Designing a nanobody against a MerR family regulator

The target is a MerR family transcriptional regulator from Actinomycetes, or possibly one domain of it.

Target sequence: MPDKVSTPGERSPWEDRSIPFYTIGQVSELLGLTPAALRRMEAEDVVAPERSEGGQRRYSRDEVELLRQAKELADEGITLPGVRKVLELRRQVDRLEDEIAMLREEQSETDT

The site takes in the target's N-terminal loop from Asp3 to Trp14, loop residues Phe21 to Thr23, strand residue Arg58, and helical surfaces spanning Gln26 to Leu31 and Arg61 to Arg68. The binder is a 123-residue nanobody.

Starting design: QVQLQESGGGLVQAGGSLRLSCAASERSLSGYDVGWFRQAPGREREFLAQIDWSGTYTYYAESVKDRTTISRDNAKNTVYLEMNNLNADDTGIYFCAAQGVVIRTEGDEDEYWGQGTQVTVSS

A model of the two together, with the target as the first chain:
């Protein structure tokens, strides 16, 4: 049956949040955003979903979470370019926090 | 909170089939993706299959995809796993799990697991 799909040698969409899986219709229904709103978010580079072999957008769980955050910010009155910037800054903060944690671990190891 | 209970395990002859059920209580599975896993004694837990919250899309581990079917019936709040042509390597404890599609920020886990059901394949 053509509806059975597996990815050779890689983790499933269950285990890897970055694997594209959900259609625009599923995301629209789940988040309460119209497909037009989702396409505008793509046009503004809030997310960049991959396309299936049939040309349909497929979103990962990470992208669904980004879209959820984008909706929340837009509902507060922030424009989509502003939403993109906030999300970029959040990612930068996350990276810096990870770097700080790694540097603290290195200090602990070198104090031996 | 989602409580999951697997059923349908037991002793099966080699070459036979199994049909497992994963029934949810307390909450509807309608917002959840559901997966089936198994664990043989002394081995790591192995992903078998998943089905999305709508029931439209499925994903199967390569090793079992040609003999395995996952399905769901949201009206019965239940997900099923059917596997054919069993052999001794299929012996183990089978678990279902549910993942919420949207991540919560409260630190609450978005993943719930059943207790497992034993499947033993006799040769």
């Amino acid at each position: 049956m053509p509806d059975k799909v597996s990815t050779p040698g890689e983790r499933s969409p269950w285990e890897d949040r970055s694997i594209p899986f959900y259609t625009i219709g599923q995301v629209s229904e789940l988040l309460g955003l119209t497909p037009a709103a989702l396409r505008r978010m793509e046009a503004e580079d809030v997310v960049a979903p991959e396309r299936s072999e049939g040309g349909q957008r497929r979103y990962s769980r990470d992208e669904v979470e980004l879209l959820r955050q984008a909706k929340e910010l837009a509902d507060e009155g922030i424009t989509l370019p502003g939403v993109r910037k906030v999300l970029e800054l959040r990612r930068q903060v996350d990276r810096l926090e990870d770097e700080i944690a790694m540097l603290r671990e290195e200090q602990s190891e070198t104090d031996t | 909170q989602v409580q999951l209970q697997e059923s349908g395990g037991g002793l099966v002859q080699a070459g036979g089939s199994l049909r497992l059920s994963c029934a949810a209580s307390e909450r509807s599975l309608s917002g959840y993706d559901v997966g089936w896993f198994r664990q043989a004694p002394g081995r790591e837990r192995e992903f078998l299959a998943q089905i999305d919250w709508s029931g439209t899309y499925t994903y199967y581990a390569e090793s079992v995809k040609d003999r395995t079917t996952i399905s769901r019936d949201n009206a019965k709040n239940t997900v099923y796993l059917e596997m054919n042509n069993l052999n001794a390597d299929d012996t183990g404890i089978y678990f279902c799990a549910a993942q919420g599609v949207v991540i919560r920020t409260e630190g609450d886990e978005d993943e719930y697991w059943g207790q497992g059901t034993q499947v033993t394949v006799s040769s």

Nothing here has been measured: every structure and every effect on binding is a computed prediction. Residues are numbered sequentially along each chain, with no antibody numbering scheme. All mutations are in the binder, and each mutant is compared with the parent, the best design so far.

Problem 1. Asp33 in CDR1 packs against and hydrogen-bonds to target Tyr22. Tyr59 in CDR2 lies along target Val5 to Thr7, Ser12 and Pro13, hydrogen-bonding to Thr7. What do Asp33→Asn and Tyr59→Trp do together? Solution. They are predicted to be tolerated, and the parent stays. Asn33 keeps its hydrogen bond. Trp59 loses the bonds to Thr7 but covers the same loop and reaches target Phe21, so another large aromatic seems acceptable.

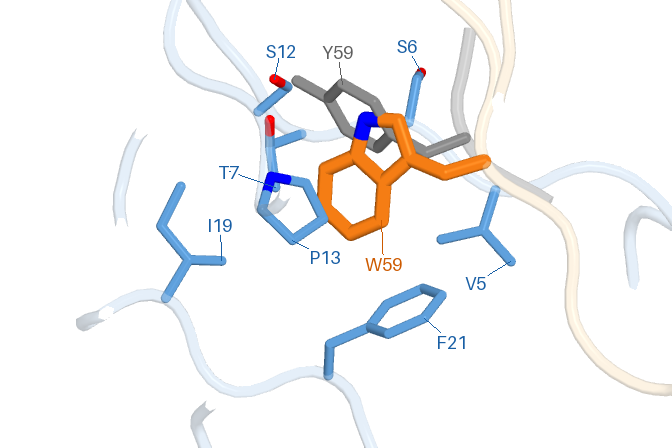
Tyr59→Trp near target Val5, Thr7, Pro13 and Phe21, with the old side chain gray, the new one orange and target residues blue. Each close-up shows one of several predicted models, with close polar atoms joined by dashes; only those that persist from model to model count as bonds in the text.

Problem 2. In CDR2, Gln50 rests on target Pro13 and Trp14 and hydrogen-bonds to the Trp14 backbone, while Trp53 lies against target Gln26 and Glu29. How does Gln50→Met with Trp53→Pro fare? Solution. The pair is predicted to boost binding and is carried forward. Met50 adds target Phe21 to its packing partners, while Pro53 only grazes Gln26. A flexible nonpolar chain plausibly suits this cluster of rings, though either mutation could be responsible.

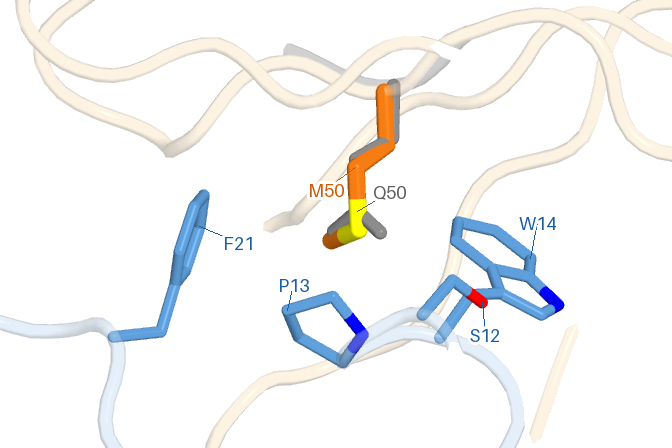
Gln50→Met beside target Pro13, Trp14 and Phe21.

Problem 3. In this parent, Tyr59 packs on target Ser12 and Pro13. What follows from Tyr59→Leu? Solution. The mutation is predicted to diminish binding and is dropped. Leu59 touches target Val5, Pro13 and Phe21 but leaves Ser12. A broad ring may support the loop better than a short, branched chain.

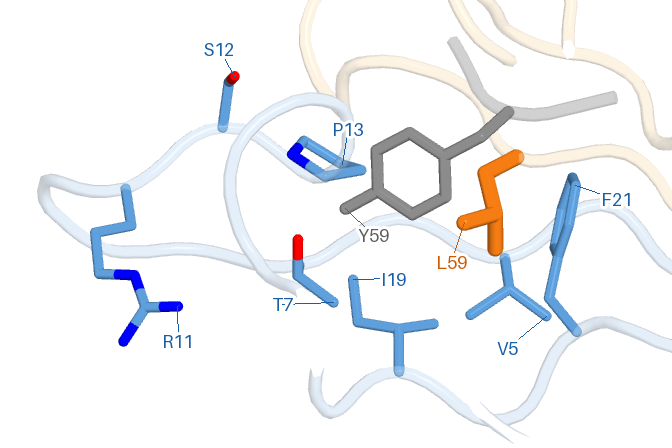
Tyr59→Leu among target Val5, Ser12, Pro13 and Phe21.

Problem 4. Val102 in CDR3 sits against target Leu31. What is the effect of Val102→Asp? Solution. It is predicted to be damaging, so Val102 stays. Asp102 forms a salt bridge with target Arg68 but gives up the leucine contact. The bridge may not repay the cost of drawing a charge out of water beside a nonpolar patch.

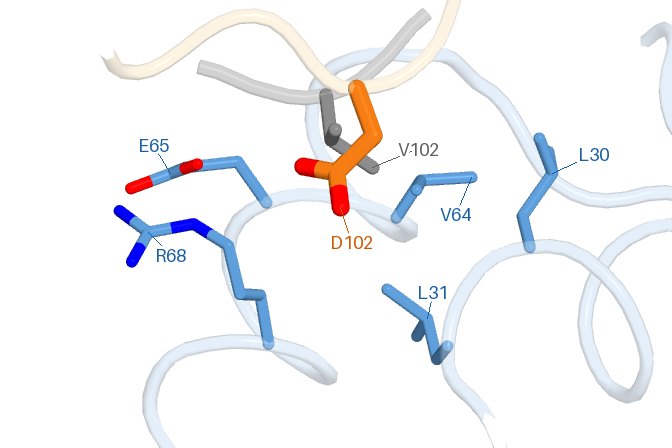
Val102→Asp near target Leu30, Leu31 and Arg68.

Problem 5. Met50 packs on target Pro13, Trp14 and Phe21, whereas Ile103 in CDR3 has no consistent partner. What about Met50→Arg with Ile103→Val? Solution. This mutant is predicted to diminish binding and is set aside. Arg50 hydrogen-bonds to the Pro13 backbone but brings positive charge close to target Arg61, and Val103 makes only glancing contacts. The binder shifts, and its Tyr60 loses hold of target Lys4 and Val5. Repulsion is a plausible cause, though neither mutation is tested alone.

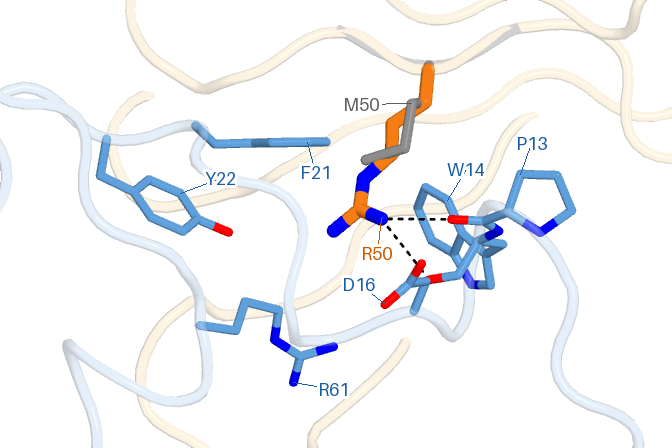
Met50→Arg near target Pro13, Trp14, Phe21 and Arg61, with the old binder laid onto the new pose.

Problem 6. Val102 still contacts target Leu31. How does Val102→Ala compare? Solution. Binding is predicted to be essentially unchanged, and the parent is kept. Ala102 packs on neighbouring target Leu30 instead. Taken with the aspartate result, this suggests that nonpolar character matters more here than size.

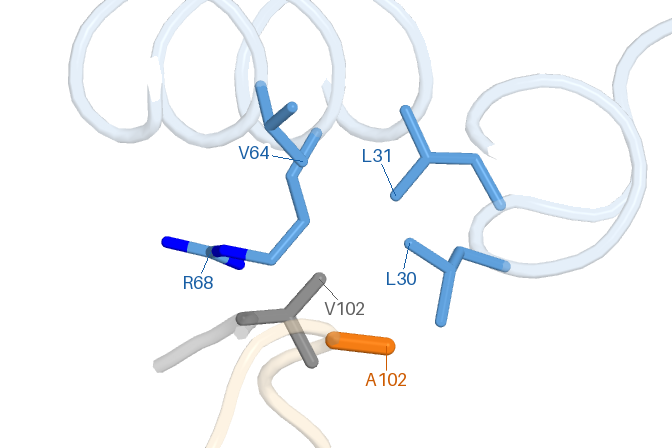
Val102→Ala beside target Leu30 and Leu31.

Problem 7. Tyr57 in CDR2 packs on target Phe21, Thr23 and Arg58. What does Tyr57→Glu do? Solution. It is predicted to boost binding greatly and enters the parent. Glu57 still packs on Phe21 and Thr23 and now forms a salt bridge with Arg58. Its methylene groups probably preserve enough packing while its carboxylate suits the polar, positively charged surroundings.

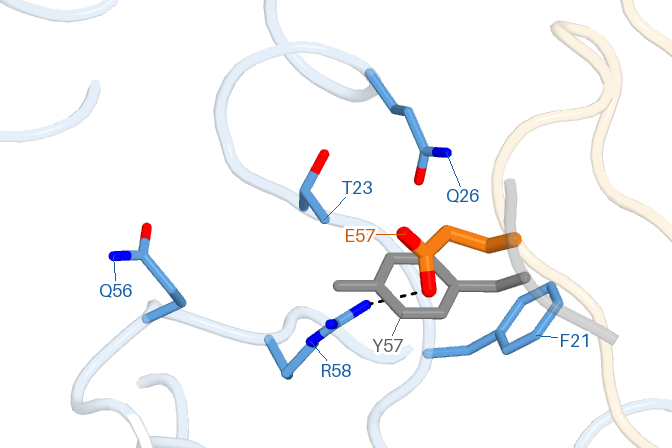
Tyr57→Glu beside target Phe21, Thr23 and Arg58.

Problem 8. Gly35 in CDR1 just brushes target Trp14, and Ala97 in CDR3 packs against it. What comes of Gly35→Arg with Ala97→Pro? Solution. The pair is predicted to be severely damaging and is discarded. No reliable binding arrangement emerges, so contacts cannot explain the result. Arginine might crowd Trp14, or proline might distort the base of CDR3.

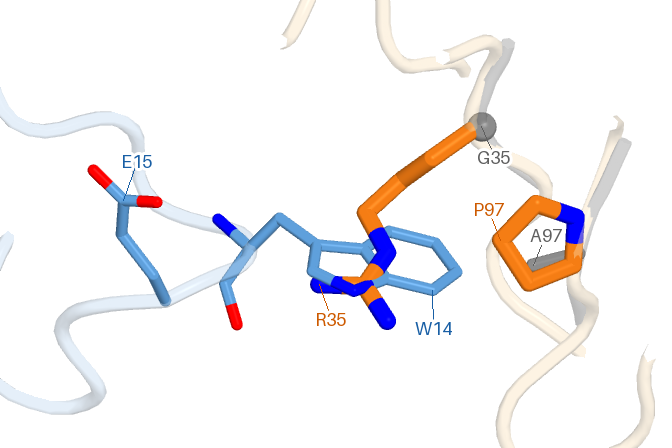
Gly35→Arg and Ala97→Pro near target Trp14 and Glu15, with the mutant laid onto the parent's pose.

Problem 9. Gln99 in CDR3 packs on target Trp14 and Arg61, hydrogen-bonding to Arg61 and the Trp14 backbone. How does Gln99→Leu fare? Solution. The swap is predicted to be tolerated but is not adopted. Leu99 packs on both residues without either hydrogen bond, and binder Glu111 loses its bond to Trp14. Nonpolar packing apparently can stand in for these bonds.

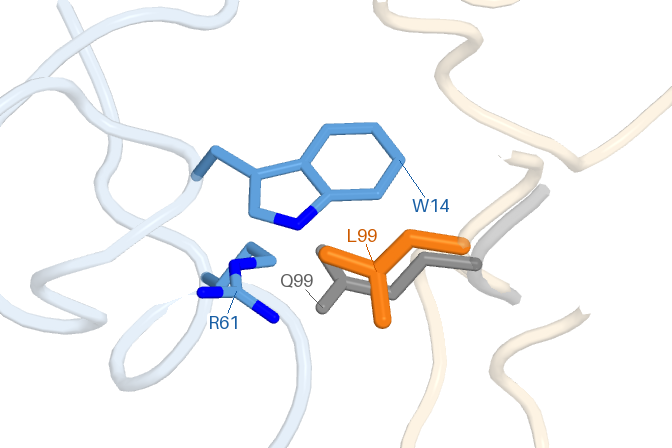
Gln99→Leu beside target Trp14 and Arg61.

Problem 10. Asp52 in CDR2 packs on target Phe21 and Tyr22 and hydrogen-bonds to Gln26. Glu111 in CDR3 hydrogen-bonds to target Trp14. What happens with Asp52→Ser and Glu111→Asp? Solution. Together they are predicted to be advantageous, and both join the parent. Ser52 keeps the same contacts, and Asp111 packs on Trp14. Binder Glu57 trades its salt bridge for hydrogen bonds to the side chain and backbone of target Thr23. Removing a nearby negative charge may let Glu57 settle there, but the two mutations' effects cannot be separated.

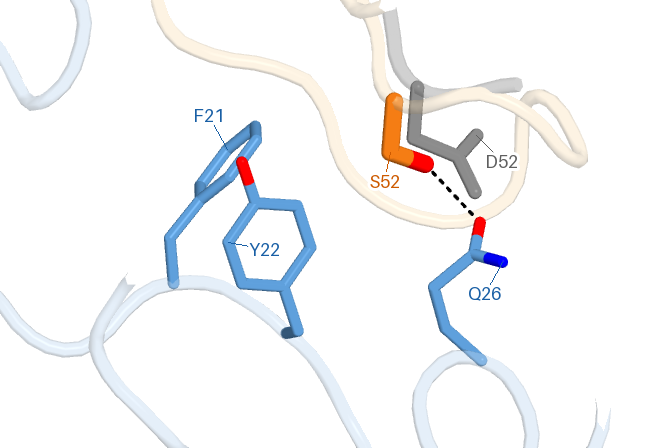
Asp52→Ser beside target Phe21, Tyr22 and Gln26.

Problem 11. Tyr59 now covers target Val5, Ser6, Ser12 and Pro13 and hydrogen-bonds to the Thr7 backbone. What does Tyr59→Leu do in this parent? Solution. Again it is predicted to diminish binding, and tyrosine stays. Leu59 retains only Pro13, and binder framework residue Phe47 loses target Ser12 and Trp14. The ring seems to help hold the loop against neighbouring binder residues too.

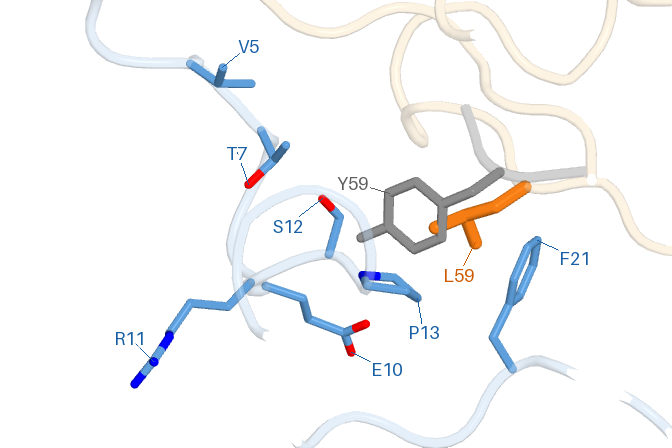
Tyr59→Leu near target Val5, Thr7, Ser12 and Pro13.

Problem 12. Gln99 packs and hydrogen-bonds at target Trp14 and Arg61, while Val101, also in CDR3, rests on target Tyr22 and Leu30. What results from Gln99→Glu with Val101→Phe? Solution. The mutant is predicted to diminish binding sharply and is rejected. Glu99 gains salt bridges to target Arg17 and Arg61, and Phe101 extends to Arg61 and Val64. These added contacts do not explain the decline, though buried charge or crowding could contribute.

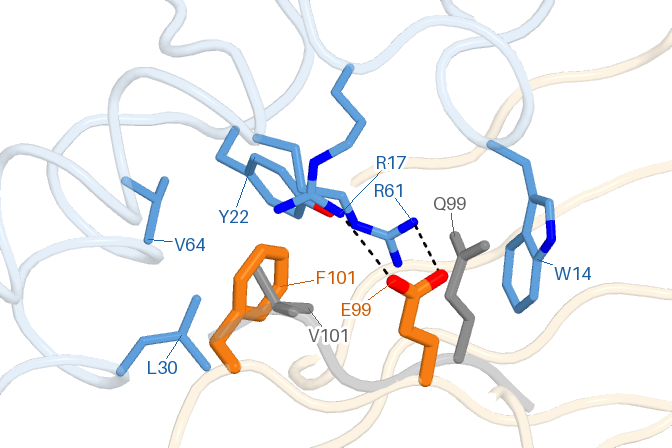
Gln99→Glu and Val101→Phe among target Trp14, Arg17, Tyr22, Leu30, Arg61 and Val64.

Problem 13. Glu57 packs on target Phe21, Tyr22, Thr23 and Gln26 and hydrogen-bonds to Thr23, while Tyr59 lines the target's N-terminal loop. How do Glu57→Gln and Tyr59→Leu fare together? Solution. They are predicted to be damaging, and neither is kept. Gln57 bonds to the Phe21 backbone instead of Thr23, and both Leu59 and binder Phe47 lose target Ser12. Leucine alone is already unfavorable in the predictions, so the glutamine's effect is uncertain.

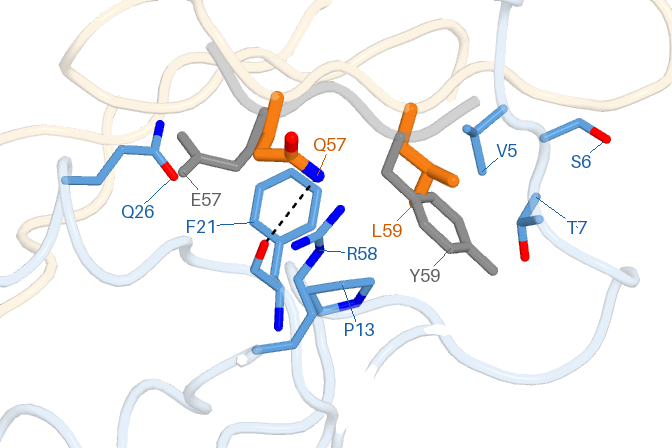
Glu57→Gln and Tyr59→Leu near target Val5, Thr7, Pro13, Phe21 and Gln26.

Problem 14. In CDR3, Ala98 scarcely contacts target Trp14, and Arg104 has no stable partner on the target. What do Ala98→Pro and Arg104→Lys do? Solution. This combination is predicted to be highly damaging, and the parent stands. The complex cannot be modelled with confidence, leaving no contacts to interpret. Proline is chemically the more drastic change, but this mutant does not isolate it.

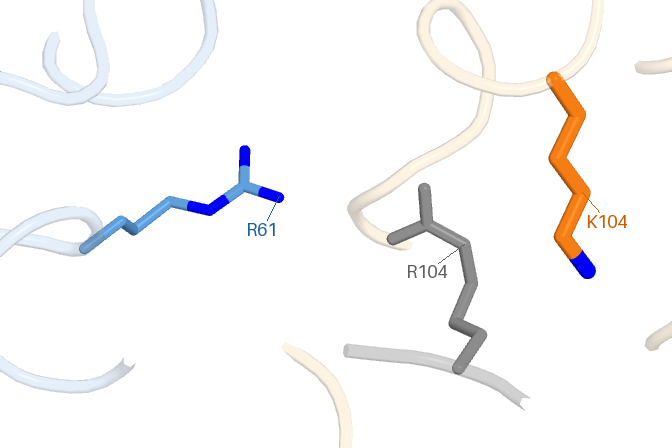
Arg104→Lys near target Arg61, with the mutant laid onto the parent's pose.

Problem 15. Ser52 packs on target Phe21 and Tyr22 and hydrogen-bonds to Gln26, and Pro53 lies against target Gln26 and Leu30. What follows from Ser52→Trp with Pro53→Trp? Solution. The pair is predicted to diminish binding greatly and is dropped. Trp52 reaches target Pro13 but loses the Gln26 bond, and Trp53 adds Tyr22. Binder Asp33 no longer packs on Trp14 or Tyr22, nor Met50 on Phe21. The two bulky rings probably displace their neighbours.

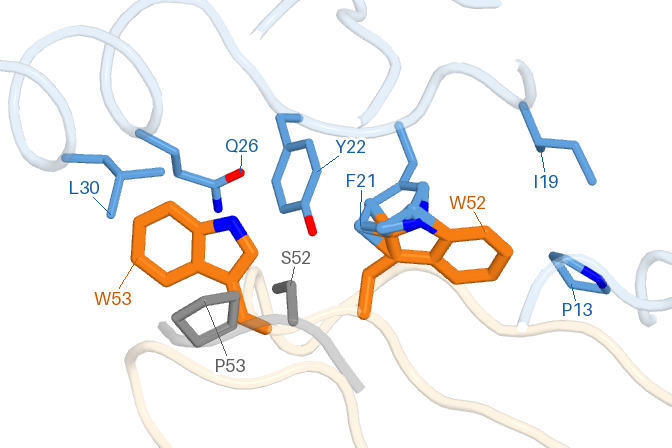
Ser52→Trp and Pro53→Trp among target Pro13, Phe21, Tyr22, Gln26 and Leu30.

Problem 16. Ala98 sits at the fringe of target Trp14. What does Ala98→Pro do alone? Solution. It is predicted to be severely damaging and is not kept. Pro98 still only skims Trp14, but binder Asp33 loses that residue, and Pro53 and Ser54 lose contacts with target Gln26. Proline lacks a backbone NH and restricts rotation, so it may distort the binding surface. This could also account for mutant 14.

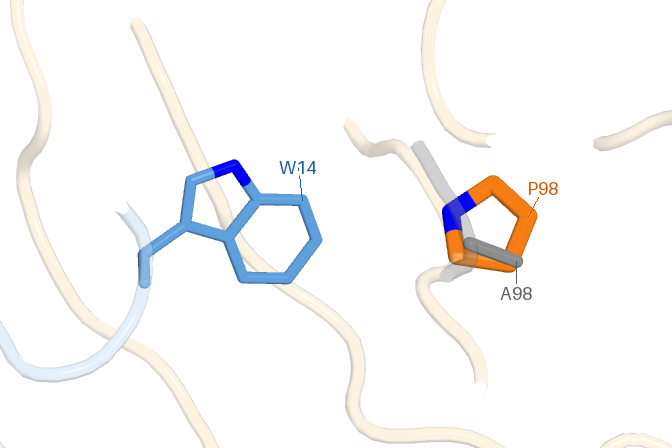
Ala98→Pro near target Trp14.

Problem 17. Ser54 in CDR2 hydrogen-bonds to target Gln26 through both backbone and side chain, and Ala98 lightly touches target Trp14. What about Ser54→Asp with Ala98→Glu? Solution. The pair is predicted to be neutral, so the parent remains. Asp54 keeps the backbone bond, and Glu98 stays peripheral. Binder Ser52 loses its Gln26 bond, while Glu57 regains its salt bridge to target Arg58, perhaps in compensation. Position 98 seems to accept a larger side chain if the backbone is left free.

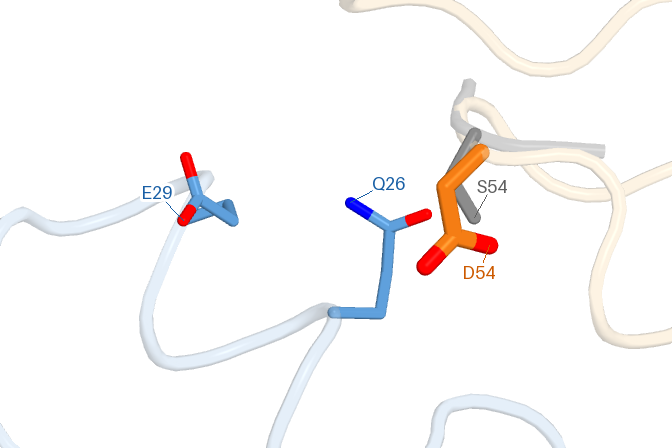
Ser54→Asp near target Gln26 and Glu29.

Problem 18. Gly35 lies at the edge of target Trp14, and Gln99 engages both Trp14 and Arg61. How do Gly35→Met and Gln99→Met fare? Solution. They are predicted to diminish binding drastically and are discarded. No dependable model of the complex results. Since leucine is tolerated at 99, bulk at 35 is the likelier cause, although this remains untested alone.

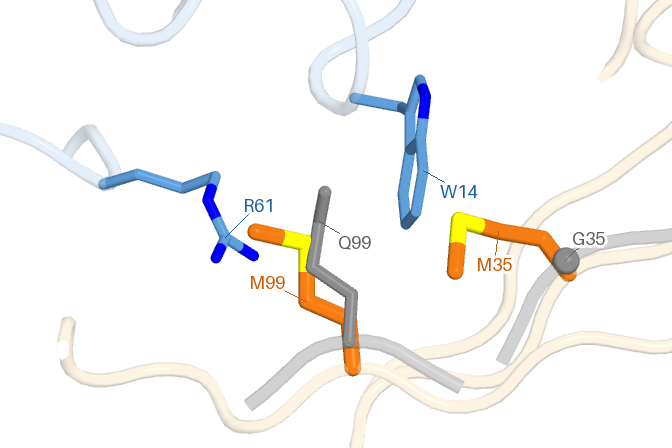
Gly35→Met and Gln99→Met near target Trp14 and Arg61.

The best design overall is mutant 10, carrying Gln50→Met, Asp52→Ser, Trp53→Pro, Tyr57→Glu and Glu111→Asp. Its interface is modelled with confidence, and it is predicted to bind far better than the starting design.

Final design: QVQLQESGGGLVQAGGSLRLSCAASERSLSGYDVGWFRQAPGREREFLAMISPSGTETYYAESVKDRTTISRDNAKNTVYLEMNNLNADDTGIYFCAAQGVVIRTEGDEDDYWGQGTQVTVSS

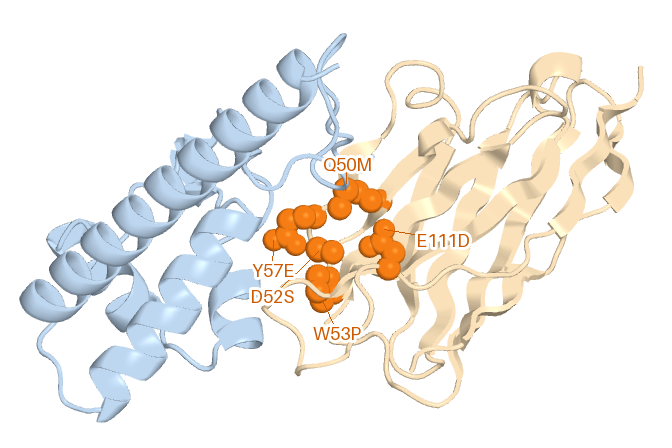
The final complex, with the target pale blue, the binder pale orange and the side chains that differ from the start as orange spheres.

What does this target want from a binder? The predictions favor enclosing target Trp14 with binder Asp33, Phe37, Phe47, Met50, Ala97, Gln99 and Asp111, with a flexible nonpolar chain at 50 and glutamine or leucine at 99. They favor a large aromatic at 59 along the target's N-terminal loop, which binder Tyr60, Glu62, Lys65, Thr68 and Thr69 also hold through hydrogen bonds. Glutamate at 57, facing target Thr23 and Arg58, gives the clearest predicted gain. Compact residues at 52 to 54 suit target Gln26, and small nonpolar ones at 101 and 102 suit the surface around target Leu30.

The predictions argue against leucine at 59, aspartate at 102 and proline at 98. From paired mutations only, they also disfavor bulk at 35, arginine at 50, proline at 97, twin tryptophans at 52 and 53, and Glu99 with Phe101. An added salt bridge does not by itself ensure better predicted binding.